Mutating a nanobody against bacterial dephospho-CoA kinase

The starting design was a nanobody modelled against a largely helical face of bacterial dephospho-CoA kinase, the enzyme that completes coenzyme A synthesis. All structures and effects on binding here came from prediction and are presumably reasonable estimates, but none was measured. Residues are numbered sequentially along each chain, not by an antibody scheme.

Target: MLNVGLTGGIACGKSTVAGMFVKNGAHLIDFDRLAHEIQEPGKPAWQEVVKIFGKEILSPDGGIDRVKLGNIVFTDKEKLTKLNRIVHPLIYKEWLARQEKISQKDNHAIILADVPLLFEGRMQHLFDLTILVLIAPEEQIRRLMARNHISRGDAEQRLKSQMPIDEKNALADIVIDNKNGISETEKTVKQVWRELLMREKQKQ

Starting nanobody: QVQLQESGGGLVQPGGSLRLSCAASGSISSFRYMGWYRQPPGKQREWVATIFGNGLLIYADSVKGRFAISRDNAKNTVYLQMNDLKPEDTAVYYCNANGSRTYSWGQGTQVTVSS

Backbone model:
């Protein structure tokens, strides 16, 4: 069994690359979806978050209002740290439980964790290796402007809020440059997939 | 390949305590994580507890507050302290290690909690 962390810069096409790995045989665990699921009303993370942050952060349906909670923790580093201390262990717990179920069905599973902000969160230690999906910063800006209907200045500010791409590139074990269209990216993913298969066998 | 050897299993009454040990044949200080799993009679193996290289500890809901995982890097050993044992804790307990060049399982140790 091999644990692979997948991340990417804003608007880099990470979900497309994740889909290509799944077609090759990877088992996908989406950390953003896990974070949402563990915080559903009545679950342990929901209870702890409500206990710490108050019922004010709830939507009328009882779910956590991500905008309200985000506004609180974005401006308060101590509260962000408290939130992460609640949420990260529960994500890791669910991730480990899902790994065990997958491994019982596939001894040689390659498990791809889709982790937004993997390097910013310093989560690389969880994985056997990390894959970074990137494109040129100018293309990120263009895609952000088109997708989100925002100015170039706003798109540039969002890019600057993340770890610089050169720093991520130095941290990643594998880099997939998604600049040359789907066909070329599929070829690169197939090459990377063969490397992942070899690393899984060596680990076993 | 790092070899893992569990010990400390046995027969215990409900409410009793046991301490399991997992001795590694090499250094554990660089492992990403080590953990305990258990296989109850006639059931699939299930995750119990994990200790990460950065010291983070996580537990399955069924054992949280009763079990404590720890490690001693000098002895290359991971422990599972099991308190307030219940009949449903009866299982073969396995140690697992996960590192960049290591994915190893121990042979298991039997824990039996009899009423």

The nanobody's Tyr33, Trp47, Thr50 and Phe52 gathered around the target's Leu96, while its Leu56 and Ile58 lay against the target's Tyr92. Binder residues Arg32, Arg45 and Asp61 formed salt bridges with target residues Asp128, Glu100 and Lys93, respectively, and CDR3 reached the target's Met1 and Lys203. Each step mutated the nanobody and was compared with the baseline, the best design so far.

The first step changed tyrosine 33 to serine and leucine 56 to phenylalanine, for a large predicted loss. Tyr33 had hydrogen-bonded to the target's Asn3 and Gln99 and rested on Trp95 and Leu96, while Leu56 had touched Tyr92. Serine keeps a hydroxyl but lacks the ring and its reach, a plausible cause, although the mutant could not be placed reliably.

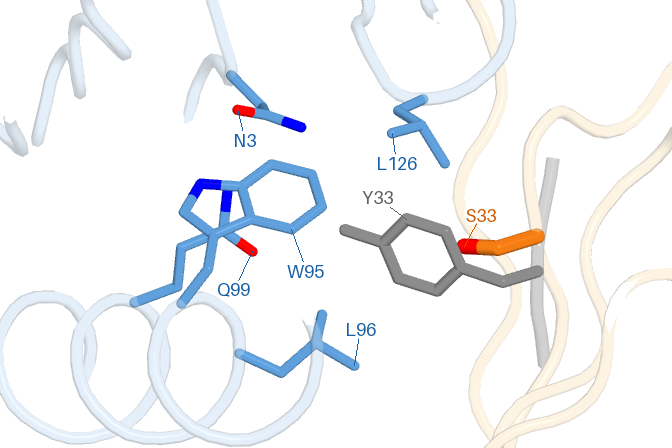
Tyrosine 33 to serine, with the old side chain gray, the new one orange, and target residues including Asn3, Leu96 and Gln99 blue. Each close-up shows one of several predicted models, with close polar atoms joined by dashes; only those that persist from model to model count as bonds in the text.

Changing isoleucine 58 to valine and serine 100 to proline was predicted to be beneficial. Ile58 had touched the target's Pro89, Tyr92 and Lys93, and the smaller valine kept only Pro89. Ser100 had grazed the target's Asp128, and proline made no consistent contact. The contacts did not explain the gain, though proline may have stiffened CDR3. Both mutations entered the baseline.

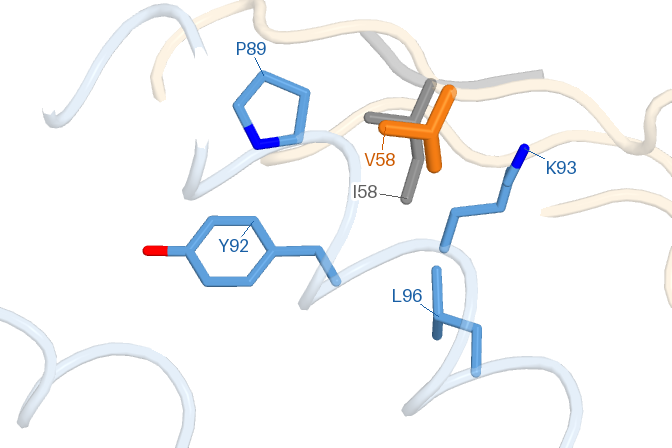
Isoleucine 58 to valine, beside the target's Pro89, Tyr92 and Lys93.

Tyrosine 33 to serine, now paired with threonine 102 to serine, came out far behind in the prediction. No dependable complex emerged. Thr102 had only brushed the target's Lys203, so suspicion fell on the mutation shared with the first step, which removed Tyr33's ring and its long reach.

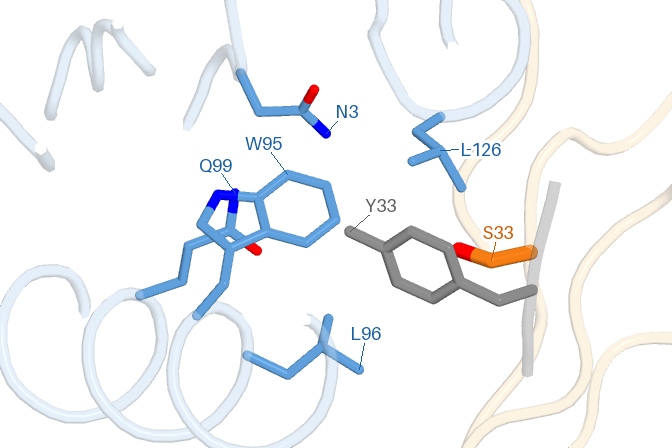
Tyrosine 33 to serine, with the target's Asn3, Trp95, Leu96 and Gln99.

With arginine 32 to threonine alone, the nanobody was predicted to bind more tightly. Arginine had hydrogen-bonded to the backbone of the target's His125 and Phe127 and formed a salt bridge with Asp128, but it also sat near the positive Lys203. Threonine kept only the packing against Leu126. The binder's Tyr33 lost touch with Trp95, while its Gly99 gained a backbone hydrogen bond to Lys203. Relief of charge repulsion may have outweighed the lost bonds, and Thr32 was carried forward.

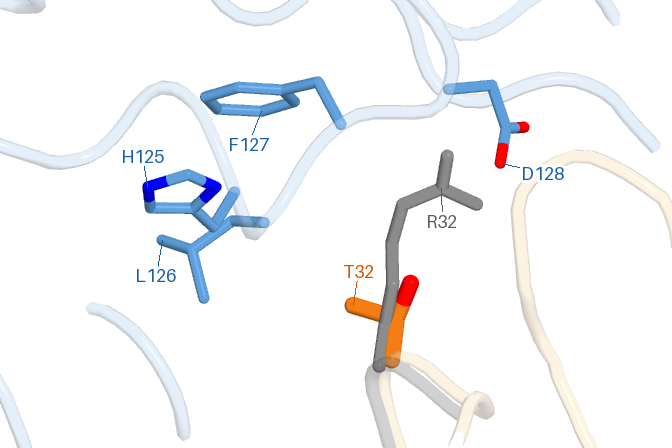
Arginine 32 to threonine, near the target's His125, Leu126, Phe127 and Asp128.

Phenylalanine 31 to isoleucine was predicted to be neutral. Neither side chain engaged the target consistently, which probably explained the tolerance. Elsewhere the binder's Val58, Asp61 and Pro100 gained packing contacts and Thr32 lost its own. The baseline kept Phe31.

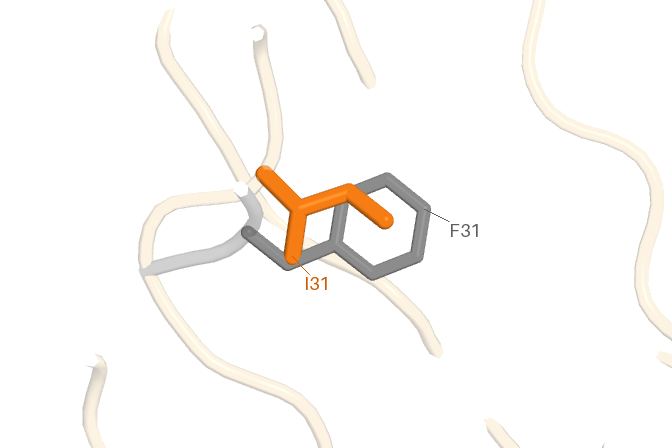
Phenylalanine 31 to isoleucine, with no target residue near enough to show.

Threonine 32 to serine, together with arginine 101 to glutamine, gave a large predicted loss. Thr32 had rested on the target's Leu126 and Arg101 had skirted Lys203, but the mutant's position was uncertain. Serine lacks the methyl group that may suit threonine to a leucine neighbour, though either mutation could have been responsible.

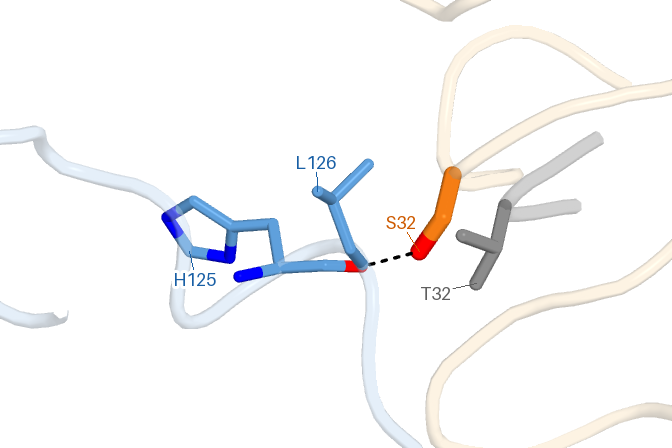
Threonine 32 to serine, beside the target's His125 and Leu126.

The next step, glycine 99 to glutamine with tyrosine 103 to valine, came out level in the prediction. The new glutamine brushed the target's Asp128 but lacked Gly99's backbone bond to Lys203, and valine kept Tyr103's contact with Lys203 while losing Met1. The binder's Tyr33 gave up both hydrogen bonds and traded Leu96 for Trp95, while Thr32 gained packing and a hydrogen bond at the target's His125. These shifts may have cancelled out, and the baseline stood.

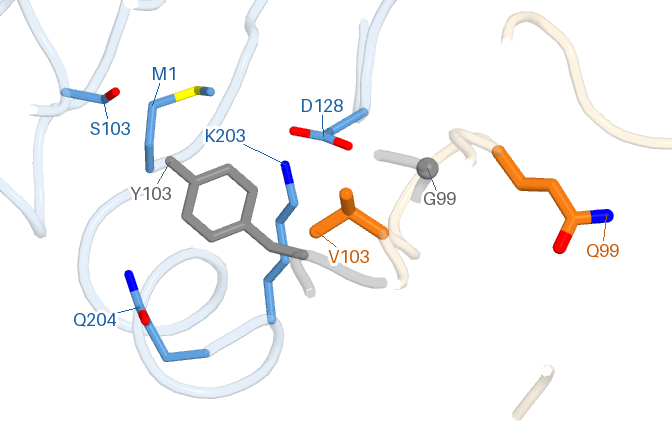
Tyrosine 103 to valine and glycine 99 to glutamine, near the target's Met1, Asp128 and Lys203.

Tyrosine 33 to tryptophan with tyrosine 103 to arginine was predicted to be strongly deleterious. Tryptophan still lay on the target's Leu96 but, having no hydroxyl, did not reproduce the bonds to Asn3 and Gln99. Arg103 kept Met1 and lost Lys203, and the binder's Gly99 lost its bond to that lysine too. A poorly fitting ring, an added positive charge near Lys203, or both could have accounted for the result.

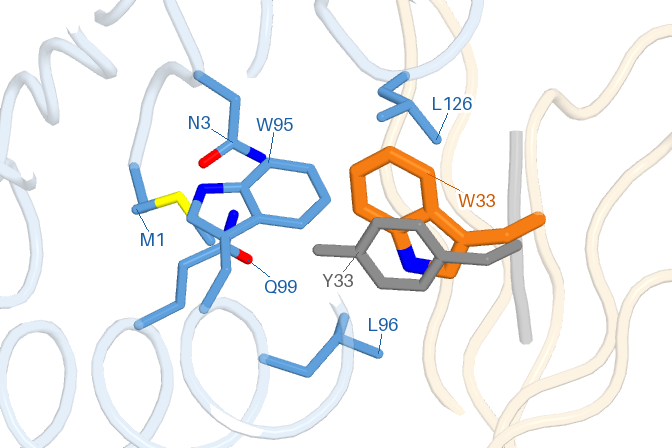
Tyrosine 33 to tryptophan, among the target's Asn3, Trp95, Leu96 and Gln99.

Proline 100 to valine and threonine 102 to glutamate produced a design predicted to bind much more weakly, with no trustworthy placement. Both original residues had only grazed the target's Lys203, and Pro100 also Asp128, so lost contacts explained little. The loop may have depended on proline's rigidity, or glutamate may have been repelled by Asp128.

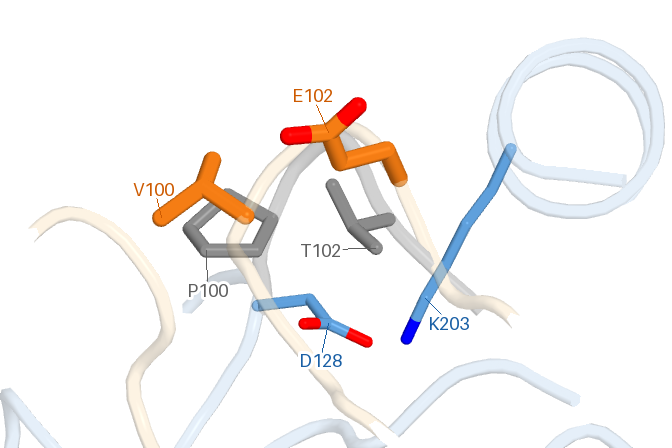
Proline 100 to valine and threonine 102 to glutamate, overlaid on the earlier design's pose near the target's Asp128 and Lys203.

Threonine 50 to isoleucine with proline 100 to tyrosine fell far behind in the prediction. The model found no convincing complex. Thr50 had sat against the target's Leu96, where a larger side chain might have crowded the fit, while tyrosine replaced a compact, rigid residue at the edge of the interface. The two effects could not be separated.

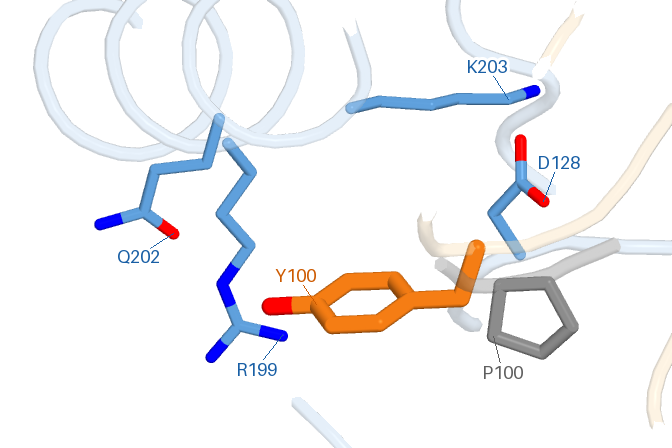
Proline 100 to tyrosine, near the target's Asp128, Arg199, Gln202 and Lys203.

Glycine 53 to arginine with asparagine 54 to aspartate brought a predicted gain. Neither original CDR2 residue had made lasting contact. Arg53 now just reached the target's His125, and Asp54 still had no steady partner. So little contact could not explain the gain, which may have reflected the loop's shape. Both mutations joined the baseline.

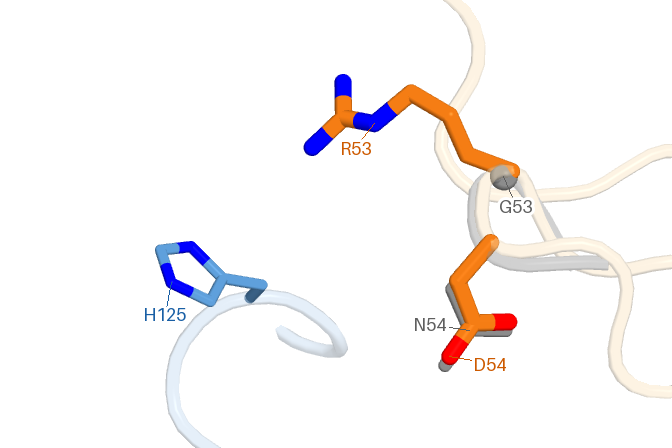
Glycine 53 to arginine and asparagine 54 to aspartate, near the target's His125.

Arginine 53 to serine with valine 58 to leucine was predicted to be deleterious. Serine gave up the light touch on the target's His125. Leucine added Tyr92 and Lys93 to valine's contact with Pro89, but the binder's Trp47 lost Ala97. As with the original isoleucine, broader contact at position 58 accompanied the weaker prediction, perhaps because the extra bulk displaced neighbours, though losing Arg53 may also have mattered.

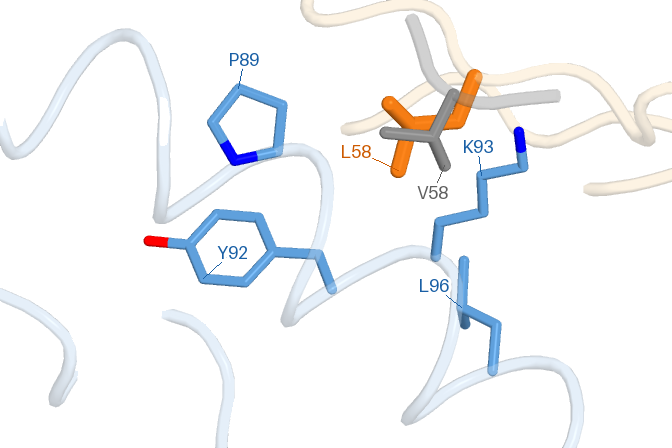
Valine 58 to leucine, against the target's Pro89, Tyr92 and Lys93.

A step combining tyrosine 33 to leucine with valine 58 to isoleucine gave a large predicted loss. Leu33 only skimmed the target's Leu96, losing Trp95 and the hydrogen bonds to Asn3 and Gln99. Ile58 reached Lys93 and Leu96 as well as Pro89, and the binder's Phe52 exchanged Tyr92 for Trp95. Hydrophobic character alone seemed unable to replace tyrosine, although isoleucine may have shared the blame.

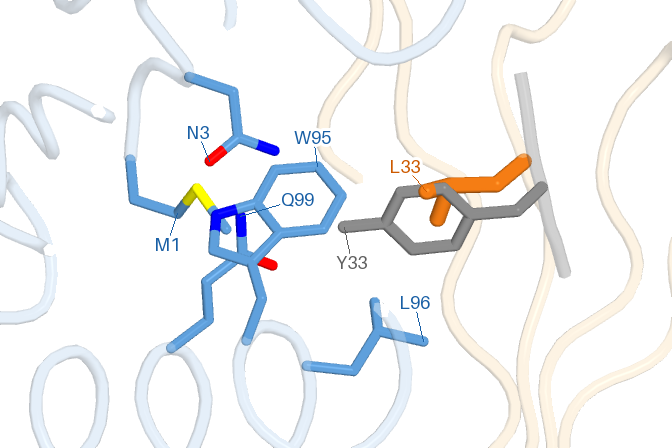
Tyrosine 33 to leucine, with the target's Asn3, Trp95, Leu96 and Gln99.

With threonine 50 to isoleucine and glycine 99 to glutamate, the nanobody was predicted to bind far more weakly. Thr50 had touched the target's Leu96 and Gly99 had bonded to Lys203, but the mutant had no reliable pose. Glutamine had been tolerated at 99, so the suspects were negative charge near the target's Asp128 and Ile50, now present in a second large loss.

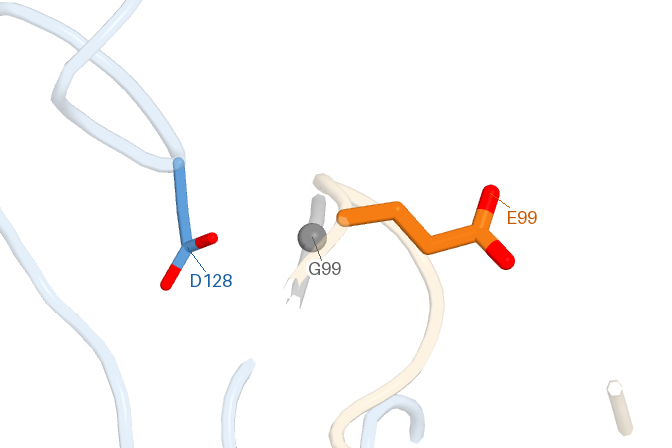
Glycine 99 to glutamate, beside the target's Asp128.

Leucine 56 to lysine with tyrosine 59 to valine was predicted to be strongly deleterious. Leu56 had covered the target's Pro89 and Tyr92, whereas lysine held neither, and the binder's Trp47 lost Ala97. Position 59 brushed Lys93 both before and after. A charged side chain probably suited this nonpolar patch poorly, though valine might also have disturbed the nanobody's fold.

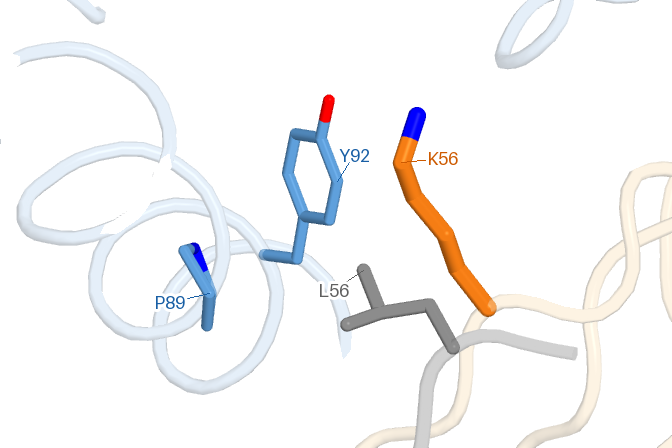
Leucine 56 to lysine, beside the target's Pro89 and Tyr92.

The best design overall carried Thr32, Arg53, Asp54, Val58 and Pro100. It came out far ahead of the start in the prediction, with a confidently modelled interface.

Final nanobody: QVQLQESGGGLVQPGGSLRLSCAASGSISSFTYMGWYRQPPGKQREWVATIFRDGLLVYADSVKGRFAISRDNAKNTVYLQMNDLKPEDTAVYYCNANGPRTYSWGQGTQVTVSS

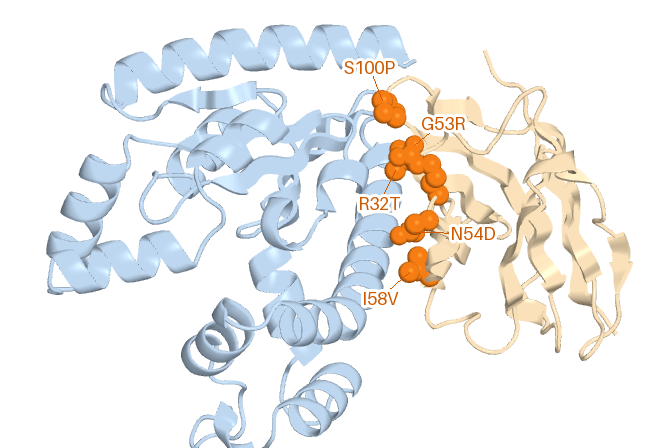
The final complex, with the target pale blue, the nanobody pale orange and the side chains that differ from the start as orange spheres.

The predictions favored a binder that covered the target's Pro89, Tyr92 and Leu96 with aromatic Trp47 and Phe52, aliphatic Leu56, and compact Thr50 and Val58. They favored tyrosine at binder position 33, where one residue could both pack and hydrogen-bond to the target's Asn3 and Gln99. The binder's Arg45 and Asp61 complemented the target's Glu100 and Lys93, though neither they nor Trp47 and Phe52 were varied.

Near the target's Leu126, Asp128 and Lys203, the predictions preferred uncharged threonine at binder position 32, the only gain traced to a single mutation. Pro100 and the pair Arg53 and Asp54 accompanied gains with little direct contact. The changes to avoid, all inferred from paired mutations, were replacing Tyr33 or Pro100, shrinking Thr32, enlarging Thr50 or Val58, putting lysine or phenylalanine at 56, and adding charge to CDR3 near the target's Asp128 and Lys203.